A tyrosine on a proline-flanked loop is the most distinctive residue of this site on phosphate propanoyltransferase. It lies near the enzyme's first helix, which presents a long strip of nonpolar side chains. The binder is a helical miniprotein of 83 residues.

Target sequence: MPDRALVELITQRVVNRLTTDQACSGCALRTCDAGNRACDVVAQQQQIPVGVSARHAHVTQEHLEILYGAGHQLTVYAPLYQPEAFAANETLTVVGKRMRAIEAVRILGPVRDYSQVEVAQTEAIRLGLNPPIRDSGDLVGADPITLVGPAGSIYLPEGAICATRHIHMTPGDANALGIREDELLKVHFRGERALTFENVRPKIHEDYVLQMHLDTDDANAAGLKGGEPVEIVRDAG

Starting binder sequence: MDQYDQMIELLKRKLAFLPEEIKRRIAEILEGDMTKKERATFLMIQYMVAMRTKQMGYKADDAKFKEGMNIGADLFLEELAKR

Predicted complex (target, then binder):
Amino acid sequence: MPDRALVELITQRVVNRLTTDQACSGCALRTCDAGNRACDVVAQQQQIPVGVSARHAHVTQEHLEILYGAGHQLTVYAPLYQPEAFAANETLTVVGKRMRAIEAVRILGPVRDYSQVEVAQTEAIRLGLNPPIRDSGDLVGADPITLVGPAGSIYLPEGAICATRHIHMTPGDANALGIREDELLKVHFRGERALTFENVRPKIHEDYVLQMHLDTDDANAAGLKGGEPVEIVRDAG
Amino acid sequence: MDQYDQMIELLKRKLAFLPEEIKRRIAEILEGDMTKKERATFLMIQYMVAMRTKQMGYKADDAKFKEGMNIGADLFLEELAKR
């Protein structure tokens, strides 16, 4: 895999360089203390894009081999916003309790230590499921679902969830934004279908890149296509 | 074809929309003495910078977009030289 730390370091340095120039172009202060004010302006103007997460699956290497054949390795269809994540060429059919199926569900790589399907509630209804809202990897009490690949199938007794709304960030990002790990955030989107989402979880890790994640139901409610800027709303005290 | 080769080919395709001057510089840098991991890292940097610069509202032909791509390349080469 690429050097994740270097990718993030250099990407953020480029964004900071370009953002500092943009922020200063309309600055009325004229007497800028470049160190302190530039940092404050950049931190306050840092744009967090929204990413729309369509239904997808994660699999273990063991399950991948059952689904696709012994020795199979995921192949990259497209890189994802988070540095080491990718959409695989490999897909699955997922089958719910009512023998209803959704075909061509994308596997996201790399392989993980658990197998999981994430769906929006709309897809859950089609499958006859009522999955709990969970963070990825939190599968206790998840709904049952069957994975079907070209070489075999696997029943997961606790495999289907609806994902929480969350924002990926580093500890440095969280500190700059004044966000605590245990804090639930409110996020506003402007436009014709403007609304405020509550219960947005910060997901903090050194390897993350700033991005909010919503499922397709939330994105459609807010009229989002992906890439729109996030506005974190704080109560006016 | 290993995973690095697959990643490198995918990233080259994702970067095909870039202006010719930027693509030429990317090709020149890739001709340098680098491991497959370093090549994949460089291309991922260029891809991420391109995506982040688009999110900032710049088009591929904008001077700021090209500036960002060049800064990313310059910073990568600085880090490579430290090894």
């Amino acid at each position: 895999m690429p050097d994740r730390a270097l990718v993030e370091l250099i990407t953020q340095r480029v964004v900071n360089r370009l953002t500092t120039d943009q922020a200063c172009s309309g600055c009325a202060l004229r007497t800028c203390d470049a160190g302190n004010r530039a940092c404050d302006v950049v931190a306050q103007q840092q744009q967090i894009p929204v990413g729309v997460s369509a239904r997808h699956a994660h699999v273990t290497q063991e399950h991948l081999e059952i689904l696709y054949g012994a020795g199979h390795q995921l192949t990259v269809y497209a890189p994802l916003y988070q540095p080491e994540a990718f959409a695989a060429n490999e897909t699955l059919t997922v089958v719910g309790k009512r023998m209803r199926a959704i075909e061509a569900v994308r596997i996201l790589g790399p392989v993980r230590d658990y197998s999981q399907v994430e769906v929006a509630q709309t897809e859950a209804i089609r499958l006859g499921l009522n999955p709990p809202i969970r963070d990825s990897g939190d599968l206790v009490g998840a709904d049952p679902i069957t994975l079907v690949g070209p070489a075999g199938s696997i029943y997961l007794p606790e495999g289907a969830i609806c994902a929480t709304r969350h924002i990926h960030m580093t500890p440095g990002d969280a500190n700059a934004l004044g966000i605590r790990e245990d804090e639930l955030l409110k996020v506003h989107f402007r436009g014709e279908r403007a609304l405020t989402f509550e219960n947005v979880r910060p997901k903090i890790h050194e390897d993350y890149v700033l991005q909010m994640h919503l499922d397709t139901d939330d994105a459609n409610a807010a009229g989002l296509k992906g890439g729109e800027p996030v506005e974190i709303v704080r109560d006016a005290g | 074809m290993d995973q690095y080769d697959q990643m490198i080919e995918l990233l080259k395709r994702k970067l095909a929309f870039l202006p010719e001057e930027i693509k030429r510089r990317i090709a020149e840098i890739l001709e340098g003495d680098m491991t497959k991991k370093e090549r994949a890292t460089f291309l991922m940097i260029q891809y991420m910078v391109a995506m982040r610069t688009k999110q900032m509202g710049y088009k591929a032909d904008d001077a700021k977009f090209k500036e960002g791509m060049n800064i990313g390349a310059d910073l990568f080469l600085e880090e490579l030289a430290k090894r």

The tyrosine is target Y81, in the loop between P79 and F86. In the starting model, the binder's third and fourth helices lie along target V7, I10, V14 and L18, while its first helix meets the stretch from T75 to P79. All structures here are computed, and the effects on binding are estimates drawn from them that no experiment has tested. Each trial is compared with the parent sequence, the best design up to that point.

## Trial 1: position 40

Replacing A with L at position 40, in the binder's third helix, is predicted to improve binding greatly. The alanine only grazes target P2, whereas the longer leucine rests against both M1 and P2. The binder also shifts, bringing its M7 against target E84, its L10 against F86, and its Q6 into a hydrogen bond with the backbone of L74. The gain probably reflects both the added nonpolar contact and the new seating of the first helix. L40 is carried forward.

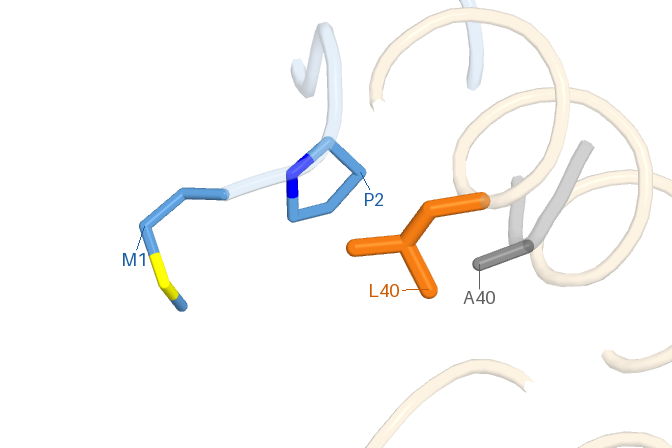
A to L at position 40 beside target M1 and P2, with the old side chain in gray, the new one in orange and target residues in blue. These views use one predicted model apiece and draw its polar contacts as dashes; the description keeps to bonds found in a majority of the models.

## Trial 2: position 13

In the first helix, R to M at position 13 is predicted to improve binding. Methionine gives up the arginine's hydrogen bond to the backbone of target Y77, but keeps the contact with P79 and adds V76. A flexible, uncharged side chain seems to suit this nonpolar patch. M13 joins the parent sequence.

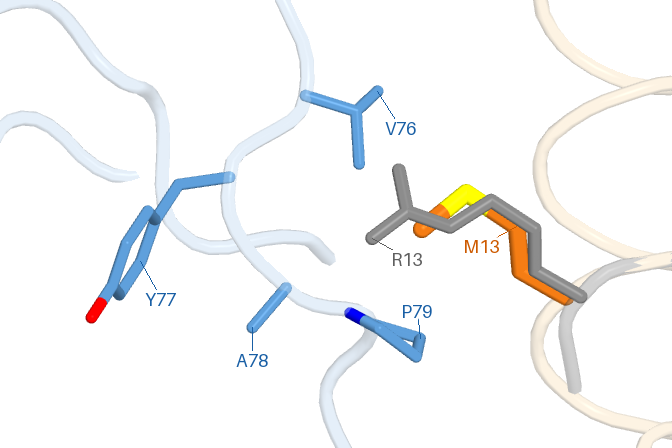
R to M at position 13, with target V76, Y77, A78 and P79.

## Trial 3: position 47

The replacement of Y with R at position 47, in the third helix, is predicted to impair binding severely. The tyrosine hydrogen-bonds to the backbone of target Y81 and lies against P83. Arginine bonds to the backbone of both L80 and Y81 but leaves the proline, and binder L10 and M13 lose some of their packing. The extra hydrogen bonding apparently cannot make up for an aromatic ring against P83. Y47 stays.

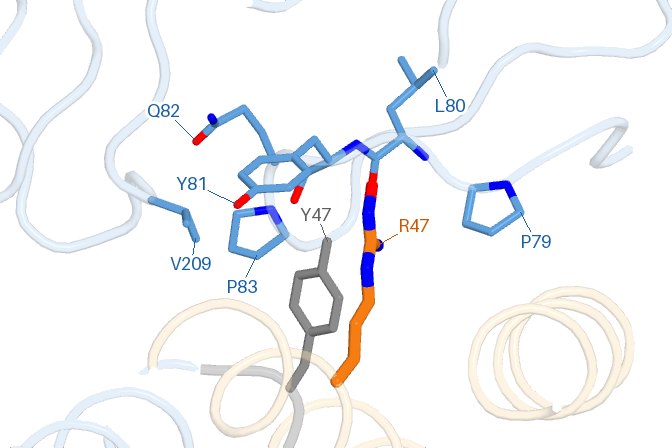
Y to R at position 47, with target P79 through P83 and V209.

## Trial 4: position 64

With K to R at position 64, in the fourth helix, binding is predicted to remain about the same. Both side chains form a salt bridge with target D21. Arginine also touches L18 and hydrogen-bonds to its backbone, but these additions bring no evident benefit. The parent sequence keeps its lysine.

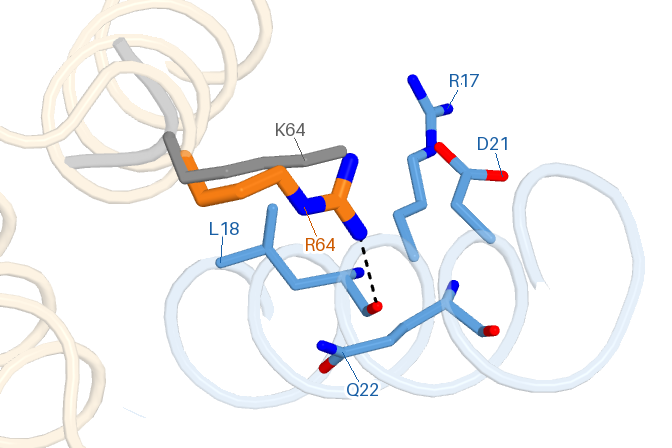
K to R at position 64, with target R17, L18, D21 and Q22.

## Trial 5: positions 49 and 67

Together, V to P at position 49 and E to L at position 67 are predicted to impair binding. In the third helix, P49 keeps the valine's contact with target V14 and adds T11. In the fourth, L67 removes a negative charge near target D21 but loses the glutamate's contact with L18. Proline lacks the amide hydrogen needed for regular helical bonding and may strain the helix, though the two effects cannot be separated here. Neither replacement is kept.

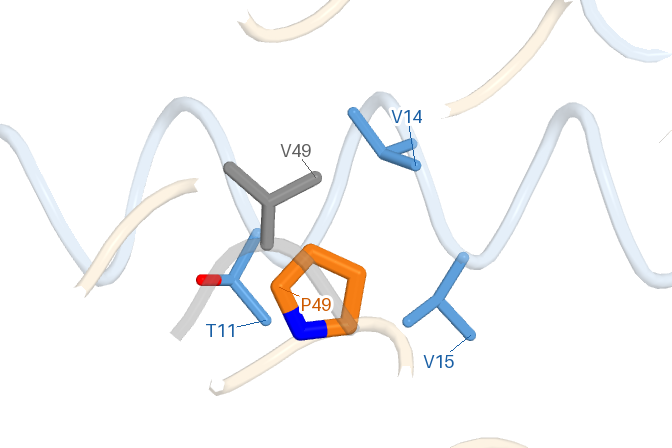
V to P at position 49, with target T11, V14 and V15.

## Trial 6: position 14

Changing K to M at position 14, in the first helix, is predicted to impair binding sharply. The lysine lies against target P79 and P83 and hydrogen-bonds to the backbone of L80, Q82 and A85. Methionine cannot donate such bonds and makes no lasting contact, while binder M7 and L10 lose their hold on the far end of the loop. The lysine's amino group therefore appears to anchor this helix, and it is retained.

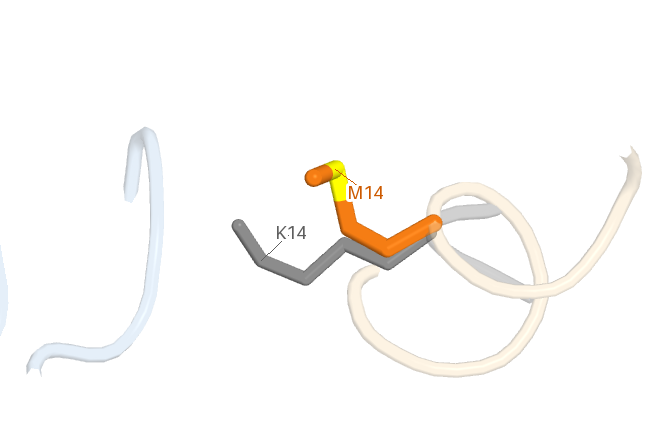
K to M at position 14, with the old binder laid onto the new pose and no target residue near enough to be drawn.

## Trial 7: position 67

E to P at position 67 is predicted to leave binding essentially unchanged. The glutamate rests on target L18, which proline hardly reaches. Relief of the repulsion from target D21 may offset that loss, or the position may simply contribute little. This tolerance casts some suspicion on P49 in trial 5, although leucine at 67 has not been tried alone. E67 remains.

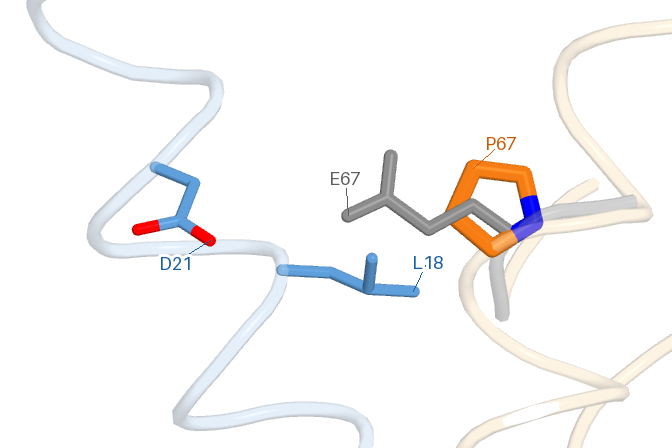
E to P at position 67, with target L18 and D21.

## Trial 8: position 48

Binding is predicted to improve with M to K at position 48, in the third helix. Methionine packs against target V7, T11 and V209. Lysine keeps the V7 contact, and its charged tip forms a salt bridge with E8 and a hydrogen bond to the backbone of E206. The spot seems to suit a side chain with a nonpolar stem and a polar end. K48 enters the parent sequence.

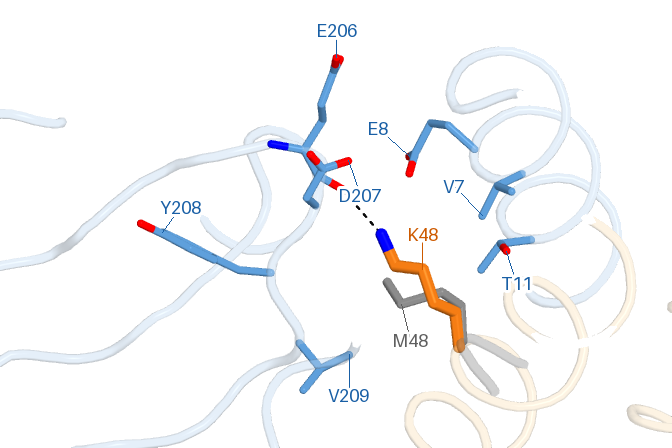
M to K at position 48, with target V7, E8, T11 and E206 through V209.

## Trial 9: position 48

At the same position, K to F is predicted to impair binding greatly. Phenylalanine touches a broader surface, made of target V7, T11, P83, D207 and V209, but forfeits the bonds to E8 and E206. The ring probably covers polar groups without offering them a partner, a cost that wider packing does not repay. The lysine stays.

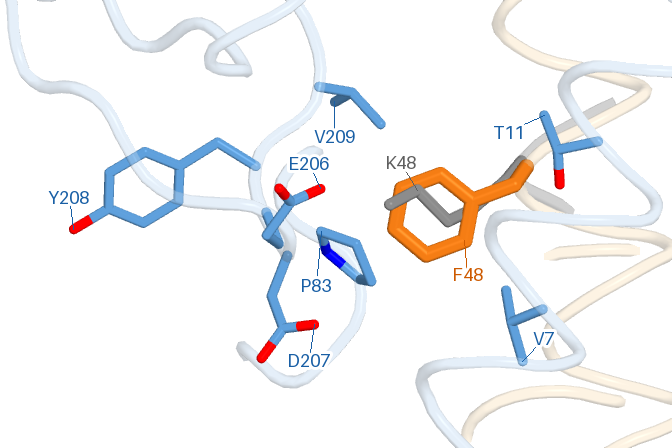
K to F at position 48, with target V7, T11, P83 and E206 through V209.

## Trial 10: positions 10 and 48

Combining L to F at position 10 with K to M at position 48 is predicted to impair binding markedly. In the first helix, F10 lies along target V76 to P79, abandoning the leucine's contacts with E84 and F86. Binder K14 also loses its bonds to the backbone of L80 and Q82. M48 again packs against its surroundings without the lysine's polar bonds. Reversing trial 8 should account for part of the loss, and the bulkier F10 may add to it by unsettling the fit against the loop. Both replacements are discarded.

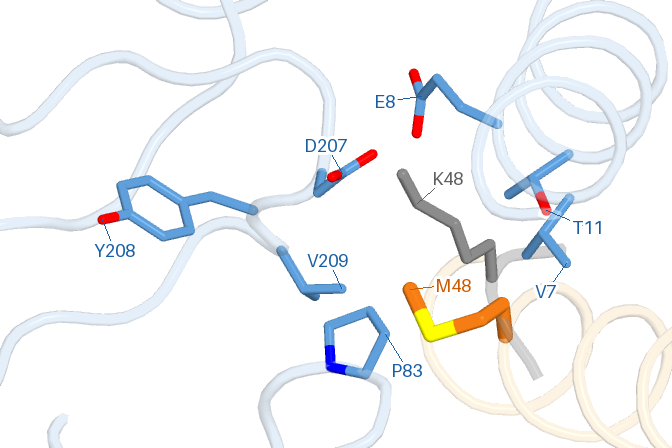
K to M at position 48, with target V7, E8, T11, P83 and D207 through V209.

## Trial 11: position 71

No appreciable change in binding is predicted for I to L at position 71, in the fourth helix. Both isomers pack against target V14 and R17, suggesting that the position of the branch matters little here. The parent sequence retains I71.

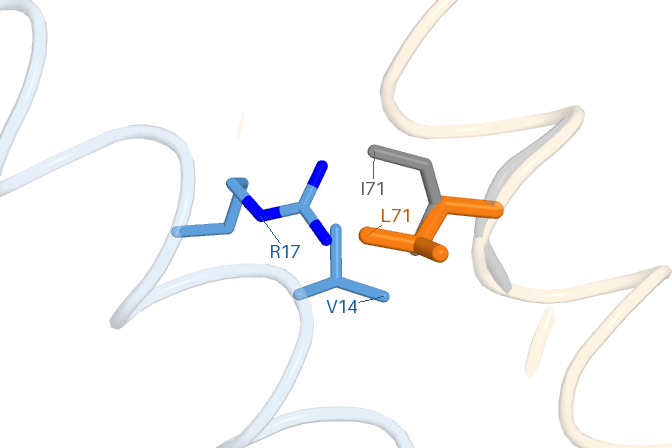
I to L at position 71, with target V14 and R17.

## Trial 12: positions 13 and 47

The pair M to E at position 13 and Y to F at position 47 is predicted to impair binding substantially. E13 leaves target V76 and only brushes P79, placing a charge beside a nonpolar patch. F47 stays against P83 but lacks the hydroxyl that bonds to the backbone of Y81. Either change could contribute, and neither is adopted.

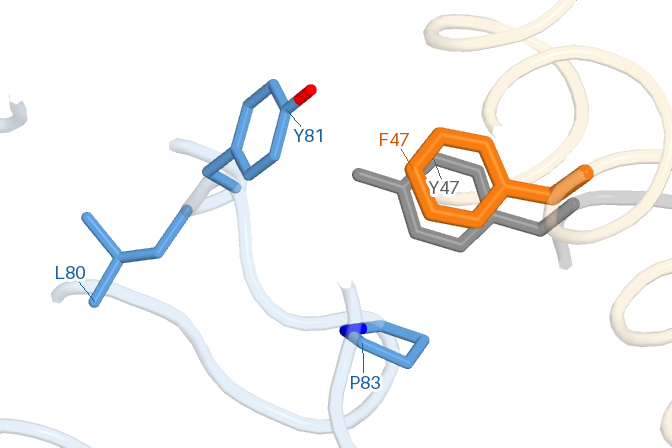
Y to F at position 47, with target L80, Y81 and P83.

## Trial 13: position 14

Replacing K with R at position 14 is predicted to impair binding strongly. Arginine packs against target P79, L80 and Y81, but of the lysine's backbone hydrogen bonds it keeps only the one to L80. Positive charge alone is evidently insufficient. Taken with the methionine result, this suggests that the loop's carbonyl oxygens converge on a compact amino group, which the broad, flat tip of arginine cannot imitate. K14 is kept.

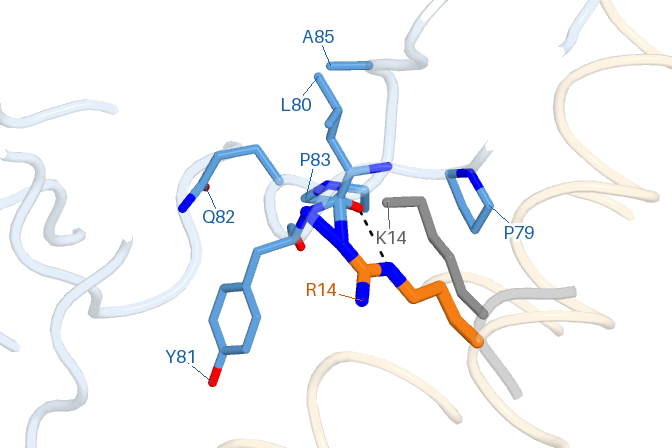
K to R at position 14, with target P79 through P83 and A85.

## Trial 14: position 47

On its own, Y to F at position 47 is predicted to impair binding. The ring still meets target P83, but the hydrogen bond to the backbone of Y81 is gone. Since arginine kept that bond without the ring, the position appears to need both, and Y47 stays. The loss is smaller than in trial 12, implying that E13 carries a cost of its own there.

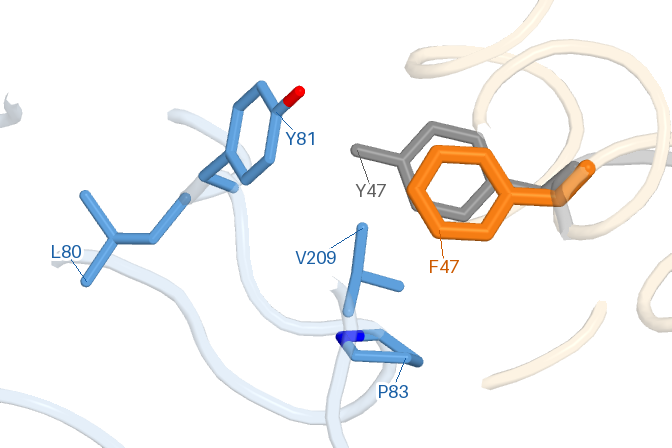
Y to F at position 47, with target L80, Y81, P83 and V209.

## Trial 15: positions 52 and 77

Made together, R to K at position 52 and L to E at position 77 are predicted to improve binding. In the third helix, K52 preserves the arginine's contact with target V15 and its salt bridge with D173, and adds packing against T11. Nearby, binder K48 trades its salt bridge with target E8 for a hydrogen bond to the backbone of Y208. Position 77, in the fourth helix, makes no lasting target contact with either residue, so any effect there is probably indirect. The gain cannot be assigned to one replacement, and both are carried forward.

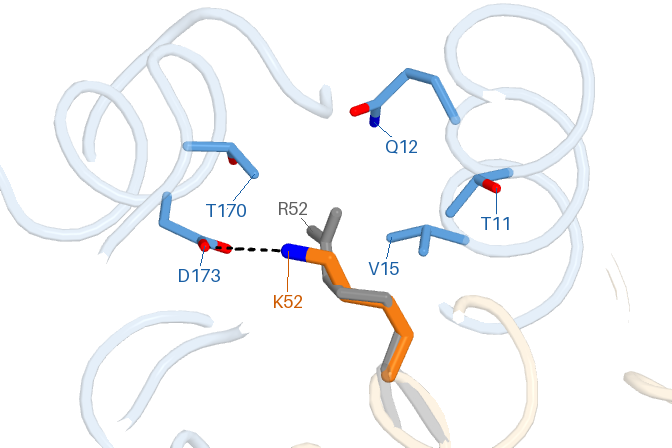
R to K at position 52, with target T11, Q12, V15, T170 and D173.

## The resulting design

The best design is that of trial 15, which differs from the start by M13, L40, K48, K52 and E77. It is predicted to bind far better than the starting design, and its interface is modeled with confidence.

Final binder sequence: MDQYDQMIELLKMKLAFLPEEIKRRIAEILEGDMTKKERLTFLMIQYKVAMKTKQMGYKADDAKFKEGMNIGADLFEEELAKR

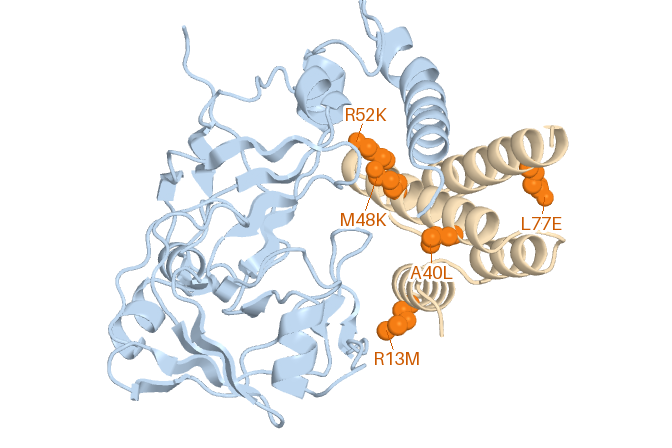
The whole final complex, with the target in pale blue, the binder in pale orange and the side chains that differ from the start as orange spheres.

At the loop around target Y81, the predictions favor precise hydrogen bonding to the backbone. Lysine at binder position 14 reaches into the loop, and tyrosine at 47 pairs a hydroxyl for Y81 with a ring for P83. Nonpolar side chains are favored on either side: methionine at 13 for target V76 and P79, and leucine at 40 for M1 and P2. Leucine at 10, against P79, E84 and F86, also seems worth preserving.

Along the target's first helix, binder M44, I45, V49, M56, I71 and L75 supply the packing, with leucine equally acceptable at 71. Where that strip meets polar groups, the models favor lysine at 48 for the backbone near target E206, and they retain a positive charge at 52 for D173. Positions 64 and 67 appear more tolerant.

The predictions weigh against methionine or arginine at 14, arginine or phenylalanine at 47, phenylalanine at 48 and glutamate at 13. Less certainly, they also disfavor phenylalanine at 10 and proline at 49. At this site, matching each side chain's shape and polarity to its surroundings appears to count for more than adding contacts.